Researcher: The target is a lipocalin-like domain-containing protein from Roseiarcaceae bacterium H3SJ34-1, possibly just one domain of it.

Target sequence: MGQDSSLRARFYGTWKLIGVDRMDPASGDKLGAGAVQTGFICYTDESRVMVLICRQEPDGSEPVFTSYAGSWHIEGDAVIHTVEMATRKPWVGTRQVRHFTFEGNRLILTPPTSHDFNHNKITQRSLTWEKVSQAR

Starting minibinder, 63 residues: LSEAKRQEMLDFAAANRDEIYAVLGPAEADREIQEFLDDAPPGTTESDFIRFLNENFGEGSHI

A model of the two together, with the target as the first chain:
Amino acid sequence: MGQDSSLRARFYGTWKLIGVDRMDPASGDKLGAGAVQTGFICYTDESRVMVLICRQEPDGSEPVFTSYAGSWHIEGDAVIHTVEMATRKPWVGTRQVRHFTFEGNRLILTPPTSHDFNHNKITQRSLTWEKVSQAR
Amino acid sequence: LSEAKRQEMLDFAAANRDEIYAVLGPAEADREIQEFLDDAPPGTTESDFIRFLNENFGEGSHI
């Protein structure tokens, strides 16, 4: 109860995406980053989550925006985003599991491992978010 | 999209079914794949399909 309230409060606010790390989870080898990504995630004390990420491919194609919003709660060492609206309709109604670690003013969110269909291998991504200063 | 290319893409999806279904579930995944195949213009390649799979069911789908 009190421990959960303190932990929840650490999420509150707006965070800017400052890095994406990709790795091979079996070997631990780092993989190339690929597209340049930036974005924001916001958690509120009303259990609202909002995410916007912009991906810029190295080939100069138009940037791609991906976004969703919904509710959030903590389950153990993971924060769960329950999607209520999204740029991709099939995401609505899904649970987006993110394991989290706090390091200073940074929040590291790790989605589930996922498949890279280009290389037929499992990759693990880790997204580093940095707290945006509150408006004075 | 030719019938031969369509079947190649369906075969690739079938070979990766477990990974595809893990993200959205069977009903939604099948709907997305069918829509891609139905809307694909002439000249769509297997690379285009694999990019679509990554964006919808692979590492490109997680934010």
């Amino acid at each position: 109860m009190g421990q959960d309230s303190s932990l929840r409060a650490r999420f509150y606010g707006t965070w800017k995406l400052i890095g994406v790390d990709r790795m091979d989870p079996a070997s631990g080898d780092k993989l190339g980053a690929g597209a340049v990504q930036t974005g924001f995630i916001c958690y509120t004390d009303e259990s609202r989550v909002m995410v916007l990420i912009c991906r810029q491919e190295p080939d100069g194609s138009e940037p791609v925006f991906t976004s969703y919003a919904g509710s959030w709660h903590i389950e153990g060492d993971a924060v769960i985003h329950t999607v209520e609206m999204a740029t991709r309709k099939p995401w609505v109604g899904t649970r987006q599991v993110r394991h989290f670690t706090f390091e200073g003013n940074r929040l590291i969110l790790t989605p589930p491992t996922s498949h890279d269909f280009n290389h037929n291998k499992i990759t693990q991504r880790s997204l580093t978010w940095e707290k945006v200063s509150q408006a004075r | 999209l030719s019938e031969a290319k369509r079947q190649e893409m369906l075969d690739f999806a079938a070979a990766n079914r477990d990974e595809i279904y893990a993200v959205l579930g069977p009903a939604e995944a099948d709907r997305e794949i069918q829509e891609f195949l139905d809307d694909a213009p002439p000249g769509t390649t297997e690379s285009d399909f694999i990019r679509f799979l990554n964006e919808n069911f692979g590492e490109g789908s997680h934010i």

What is the site like?

Modeller: It spans the target's strands, nearby loops and a short helical stretch, mixing charged residues such as Arg22, Arg88 and Arg125 with nonpolar ones such as Ile53, Pro90 and Phe117. Every structure and outcome here is a computed view of the interface, with no measurement behind it.

Researcher: Each variant swaps binder residues in the running best. What does Asn56Tyr do in helix 3, where the asparagine only grazes target Arg88?

Modeller: Computed binding goes up, and this becomes the running best. Tyr56 lies against target Arg88 and Pro90, so the larger ring probably covers surface that the asparagine leaves open.

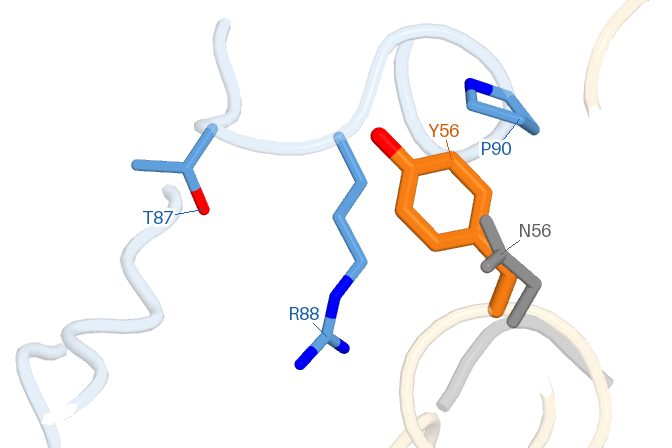
Asn56Tyr, with the old side chain gray, the new one orange, and target Thr87, Arg88 and Pro90 blue. Each close-up shows one of several predicted models, with close polar atoms joined by dashes; only those that persist from model to model count as bonds in the text.

Researcher: In helix 2, Glu35 forms a salt bridge with target Lys89. What about Glu35Asp?

Modeller: It is predicted to be tolerated, and the running best stays. The shorter acid has no steady partner, and binder Ser61 loses a backbone hydrogen bond to target Trp91. Neither link seems essential.

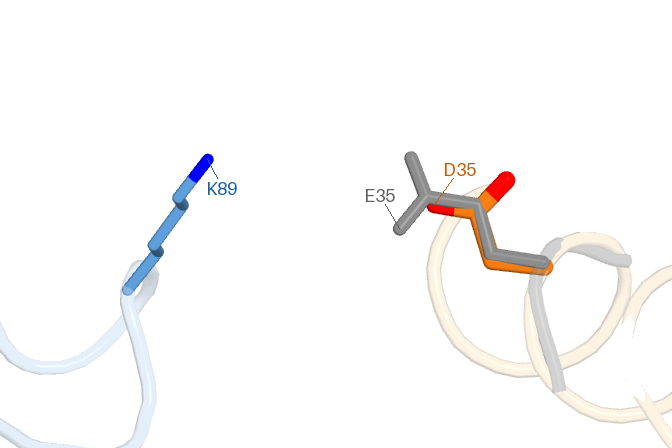
Glu35Asp beside target Lys89.

Researcher: Glu59, in the binder's tail loop, pairs with target Arg22, hydrogen-bonds to target Thr123, and makes backbone hydrogen bonds to target Ser114, His115 and Arg125. It also sits near the like charge of target Asp116. How does Glu59Leu fare?

Modeller: Computed binding goes down sharply. Leu59 merely brushes target Ser114. Losing the polar network apparently costs far more than easing any repulsion could repay.

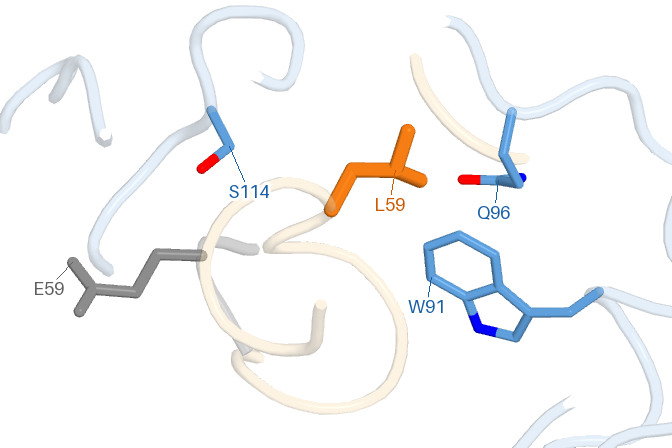
Glu59Leu, with the old binder laid onto the new pose, near target Trp91, Gln96 and Ser114.

Researcher: And Arg51His in helix 3? The arginine bridges to target Glu57 and Asp59.

Modeller: Predicted binding holds level, so Arg51 stays. The histidine only skims target Glu57 and Val64, and binder Phe12 leaves target Phe117. Those salt bridges may add little, as is common for charge pairs exposed to water.

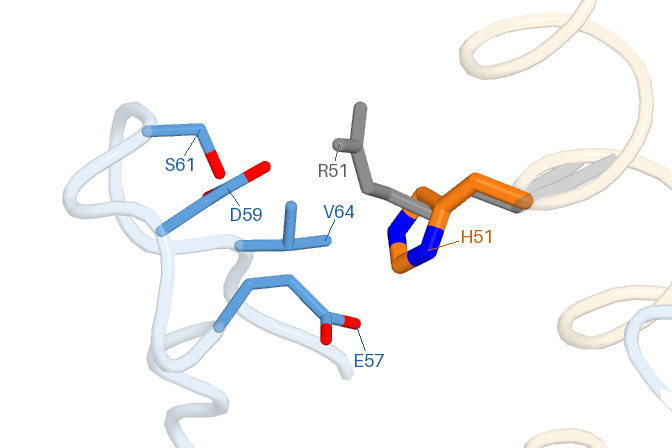
Arg51His with target Glu57, Asp59, Ser61 and Val64.

Researcher: Asn54, in the same helix, rests on target Phe117 and hydrogen-bonds to its backbone. What happens with Asn54Leu?

Modeller: The swap is predicted to be severely damaging, and the binder can no longer be placed reliably. Leucine is similar in size but its side chain cannot hydrogen-bond, which suggests that the amide positions the helix against this target loop.

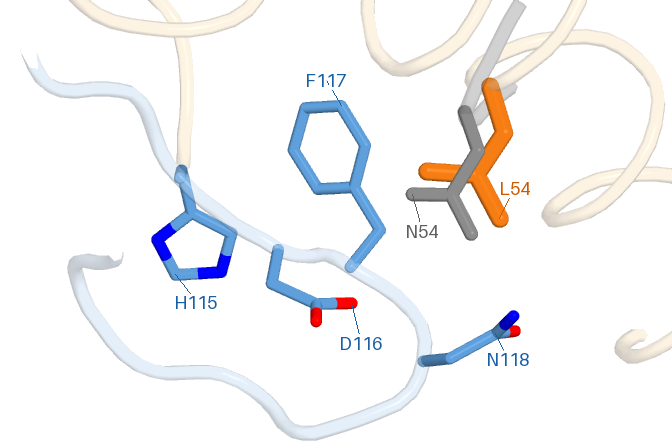
Asn54Leu with target His115, Asp116, Phe117 and Asn118.

Researcher: Take Glu19Asn with Ile50Leu. Glu19 in helix 1 touches target His115 and Phe117, while Ile50 in helix 3 touches target Phe117 and Asn118.

Modeller: Computed binding hardly moves, and neither is kept. Asn19 retains both contacts, while Leu50 holds only target Asn118. Binder Phe12 also loses target Phe117, but a new hydrogen bond from binder Asn54 to target Asp116 may compensate.

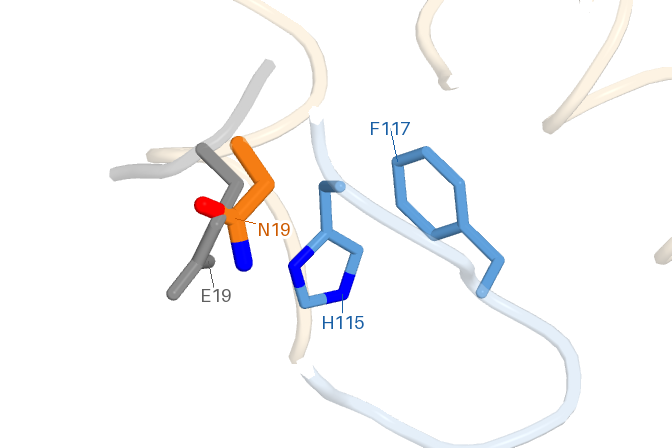
Glu19Asn with target His115 and Phe117.

Researcher: What about Leu24Thr plus the reversal Tyr56Asn? Leu24, in a loop, sits on target Pro90, and Tyr56 on target Arg88 and Pro90.

Modeller: The pair is predicted to be tolerated, leaving the running best unchanged. Packing on target Pro90 fades, and binder Glu55 lets go of target Arg88. That arginine instead hydrogen-bonds with binder Asn56 and pairs with binder Glu32, so polar contacts seem able to replace the ring's packing.

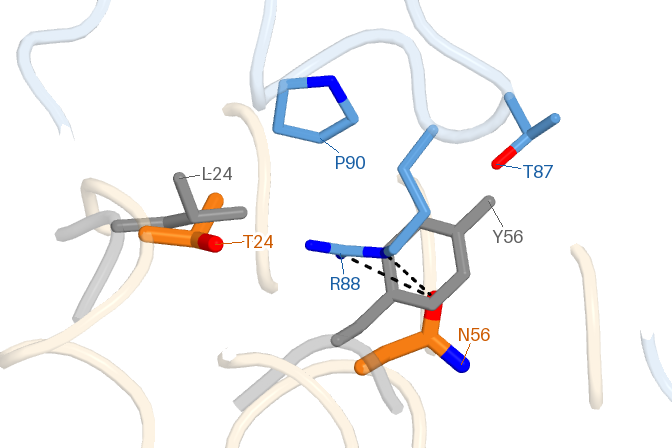
Tyr56Asn and Leu24Thr with target Thr87, Arg88 and Pro90.

Researcher: Phe12 in helix 1 touches target Phe117. The terminal Ile63 nestles among target Val51, Ile53, Thr66, Tyr68 and Trp91, its backbone bonded to target Arg98. How do Phe12Tyr and Ile63Val do?

Modeller: They are predicted to weaken binding. Tyr12 hydrogen-bonds to the backbone of target Phe117, but Val63 loses target Thr66 and Trp91, and binder Ser61 loses its bond to that tryptophan. Valine may underfill the pocket, though neither swap is isolated.

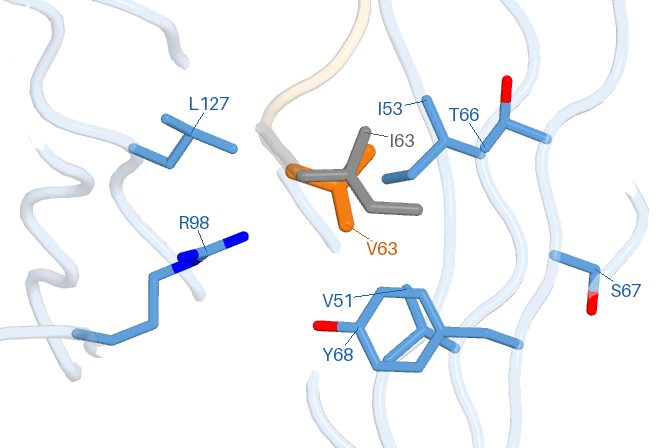
Ile63Val with target Val51, Ile53, Thr66, Tyr68 and Arg98.

Researcher: And Ala27Glu with Gly60Asp? Ala27 in helix 2 has no steady partner, and Gly60 in the tail bonds through its backbone to target Arg88.

Modeller: This variant is predicted to be advantageous, and both swaps join the running best. Asp60 keeps that bond and adds a salt bridge to target Arg125, while Glu27 makes no lasting contact. The bridge is a plausible cause, but the credit belongs to the pair.

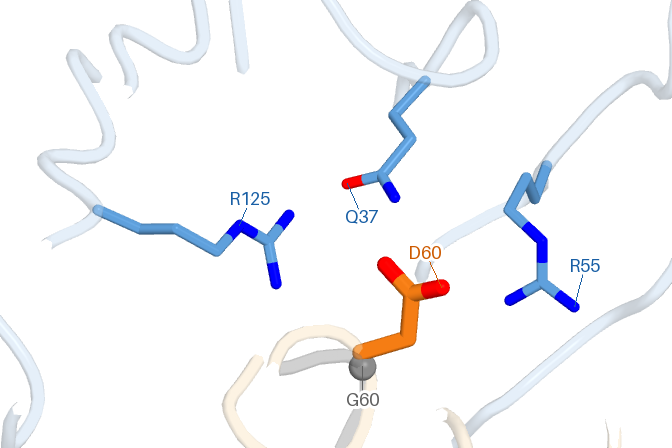
Gly60Asp with target Gln37, Arg55 and Arg125.

Researcher: Glu32 in helix 2 leans on target Pro90, and Arg51 now pairs with target Asp59. What do Glu32Asp and Arg51Ala do?

Modeller: Computed binding goes down. Asp32 scarcely reaches the proline, and Ala51 has no stable contact. Binder Glu55, Tyr56 and Asp60 also lose links to target Arg88, Pro90 and Arg125 respectively, so shortening both side chains may loosen the wider interface.

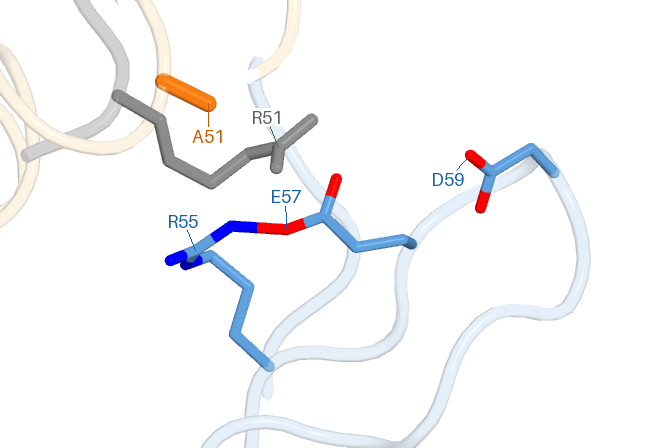
Arg51Ala with target Arg55, Glu57 and Asp59.

Researcher: What about Arg51Tyr with Glu59Asn, replacing the partners of target Asp59 and Arg22?

Modeller: They are predicted to weaken binding greatly, and no dependable arrangement emerges. Given the single swaps at these positions, losing the charge and reach of Glu59 is the likelier cause.

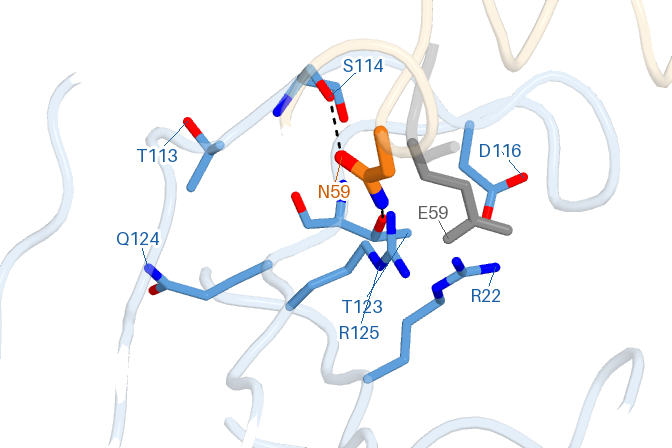
Glu59Asn with target Arg22, Asp116, Thr123 and Arg125.

Researcher: Glu55 in helix 3 pairs with target Arg55 and contacts target Arg88, while Asp60 bridges to target Arg125. How do Glu55Asp and Asp60Thr fare?

Modeller: Computed binding is about the same, so neither carries forward. Thr60 gives up its bridge, but Asp55 pairs with both target Arg55 and Arg88, and binder Asn54 bonds to target Asp116. One charge pair may substitute for another on this arginine-rich surface.

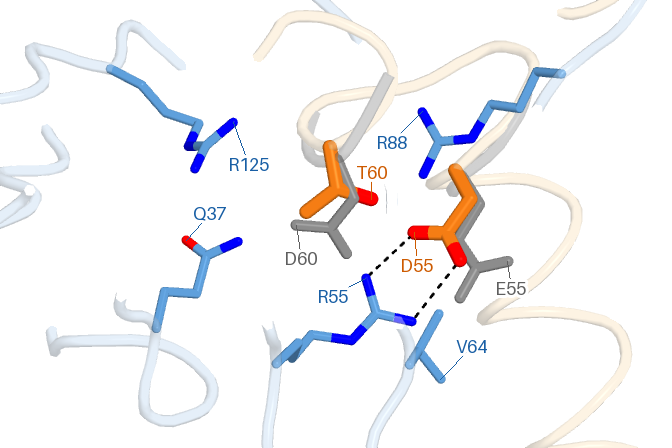
Glu55Asp and Asp60Thr with target Arg55, Arg88 and Arg125.

Researcher: His62 in the tail lies on target Pro111 and Pro112, with a backbone bond to target Arg125. What does His62Leu change?

Modeller: It is predicted to be tolerated, without displacing the running best. Leucine makes the same contacts, suggesting that histidine's ring is dispensable here.

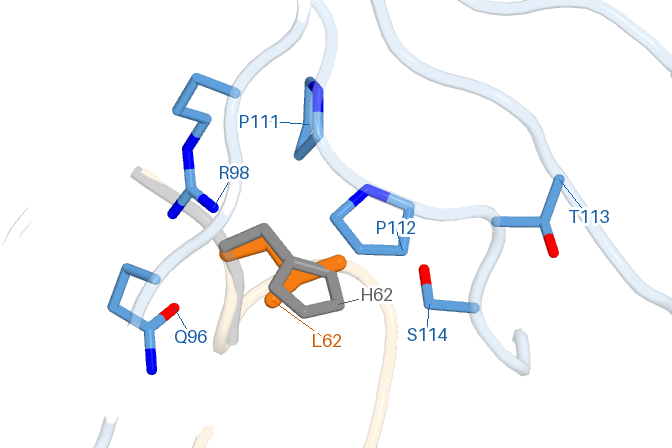
His62Leu with target Arg98, Pro111 and Pro112.

Researcher: And His62Gln together with Phe57Tyr? Phe57 in helix 3 sits against target Phe117.

Modeller: Together they are predicted to strengthen binding, and both enter the running best. Tyr57 stays on target Phe117, and Gln62 keeps target Pro111 and Arg125 but not Pro112. Binder Glu32 trades target Pro90 for a bridge to target Arg88, which also gains a backbone bond from binder Tyr56, while binder Glu55 shifts from that arginine to target Val64. The swapped residues' own contacts do not explain the gain.

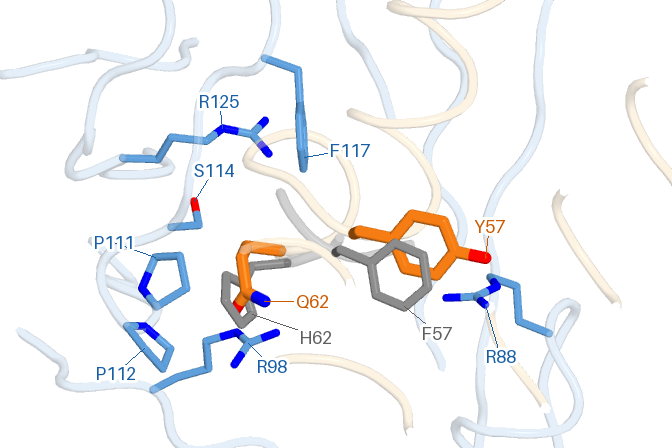
His62Gln and Phe57Tyr with target Pro111, Pro112, Phe117 and Arg125.

Researcher: How does Glu59Leu behave in this background, where the glutamate still engages target Arg22, His115, Thr123 and Arg125?

Modeller: It is predicted to be highly damaging. Leucine now stays seated and keeps the backbone bonds, but lacks the bridge to target Arg22 and the hydrogen bond to target Thr123. Binder Asp60 loses its bridge too. Filling the space appears insufficient without the carboxylate.

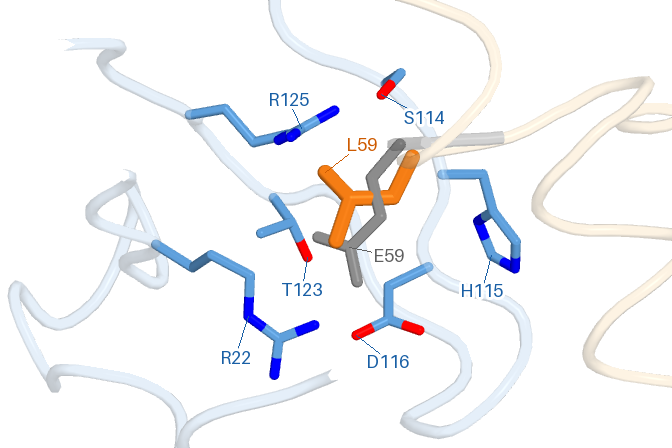
Glu59Leu with target Arg22, His115, Thr123 and Arg125.

Researcher: In the tail, Asp60 touches target Arg55 and pairs with target Arg125, while Ser61 just grazes target Trp91 and Arg125. What of Asp60Gly with Ser61Ala?

Modeller: Computed binding goes down. Only glancing contacts remain at either position. The lost bridge has no evident replacement this time, and glycine may make the tail floppier, although the alanine could contribute.

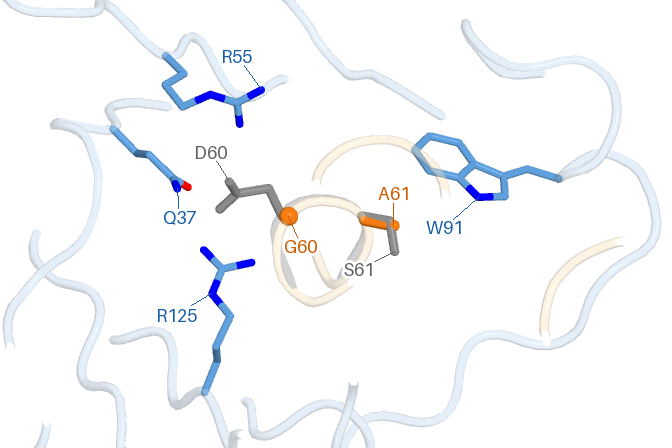
Asp60Gly and Ser61Ala with target Arg55, Trp91 and Arg125.

Researcher: Consider Arg51Gln with Glu59Val. Arg51 pairs with target Glu57 and Asp59, and Glu59 with target Arg22.

Modeller: The variant is predicted to weaken binding. Gln51 rests on target Arg55, and Val59 keeps the backbone bond to target His115 and some packing, but neither forms a bridge. Binder Asp60 picks up target Arg22, perhaps explaining why the drop is milder than with leucine or asparagine at position 59.

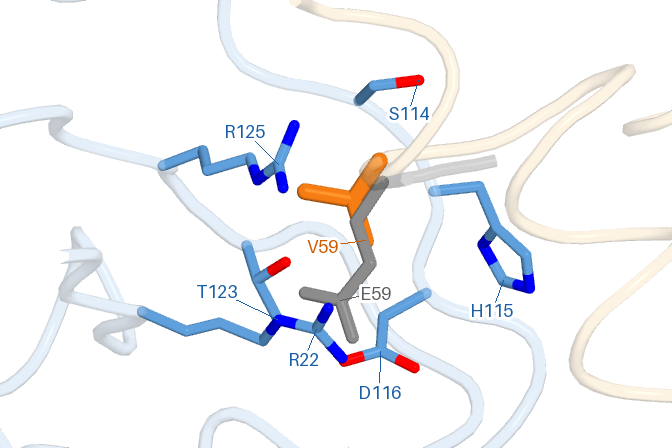
Glu59Val with target Arg22, His115, Asp116 and Arg125.

Researcher: What about Phe12Leu with Glu59Lys? Phe12 touches target Phe117, and Glu59 lies by target Arg22, Asp116 and Arg125.

Modeller: Computed binding goes down steeply, with no trustworthy placement of the binder. The two arginines would probably repel lysine despite the nearby aspartate, though the effect of Leu12 cannot be separated.

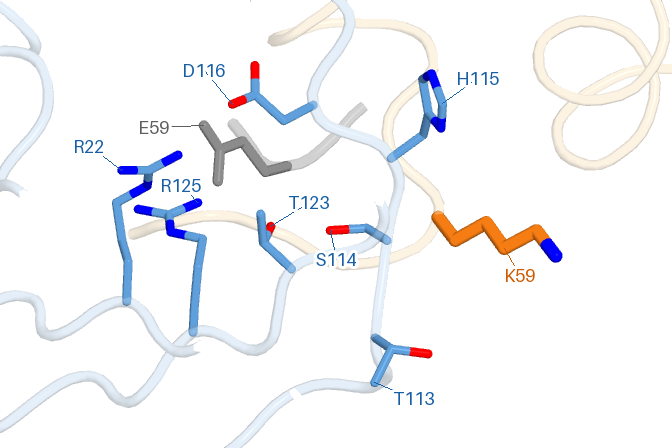
Glu59Lys, with the variant laid onto the earlier design's pose, near target Arg22, Asp116 and Arg125.

Researcher: Ile20 in helix 1 presses on target Phe117, and Arg51 bridges to target Glu57 and Asp59. How do Ile20Met and Arg51Lys fare?

Modeller: They are predicted to be very damaging. Met20 hardly meets target Phe117, and Lys51 touches target Glu57 without either bridge. Binder Asn16 and Glu19 slip off the phenylalanine as binder Val23 moves onto it, and binder Leu24 leaves target Pro90. Since Arg51His sheds those bridges at little predicted cost, a shifted helix 1 is the likelier explanation.

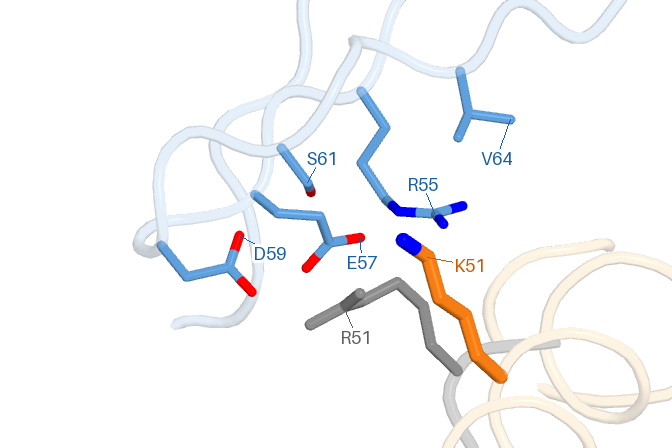
Arg51Lys with target Arg55, Glu57 and Asp59.

Researcher: Which design is best overall?

Modeller: The one carrying Ala27Glu, Asn56Tyr, Phe57Tyr, Gly60Asp and His62Gln. Its predicted binding is far better than the starting design's, and its interface is modelled with confidence.

Final sequence: LSEAKRQEMLDFAAANRDEIYAVLGPEEADREIQEFLDDAPPGTTESDFIRFLNEYYGEDSQI

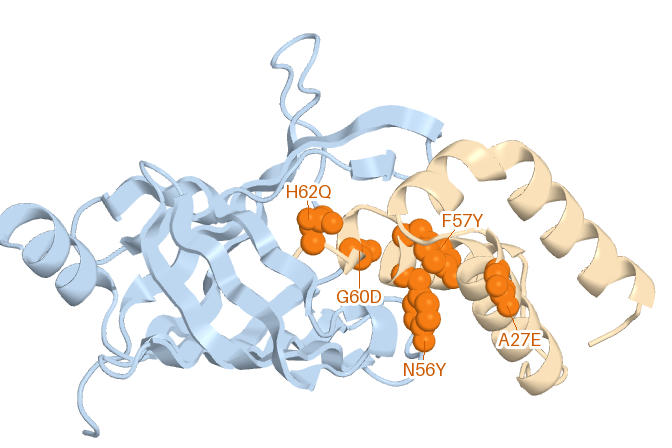
The whole final complex, with the target pale blue, the binder pale orange, and side chains that differ from the start as orange spheres.

Researcher: What does this target want from a binder?

Modeller: The predictions favor two polar anchors: Glu59 facing target Arg22 and Thr123, and Asn54 bonded to the backbone of target Phe117. They also favor enclosing that phenylalanine with binder Phe12, Ile20, Ile50, Leu53 and an aromatic residue at 57, and probably a full-sized Ile63 against target Ile53 and Tyr68. Acids at binder positions 32, 55 and 60 suit the target's arginines, and Tyr56 suits target Arg88, though these contacts can trade off. Binder position 62 accepts polar or nonpolar side chains.

They argue most clearly against removing or reversing the charge of Glu59, or putting leucine at 54. Less certainly, because the swaps come in pairs, they disfavor methionine at 20, valine at 63, and trimming positions 32 and 51, or 60 and 61, together.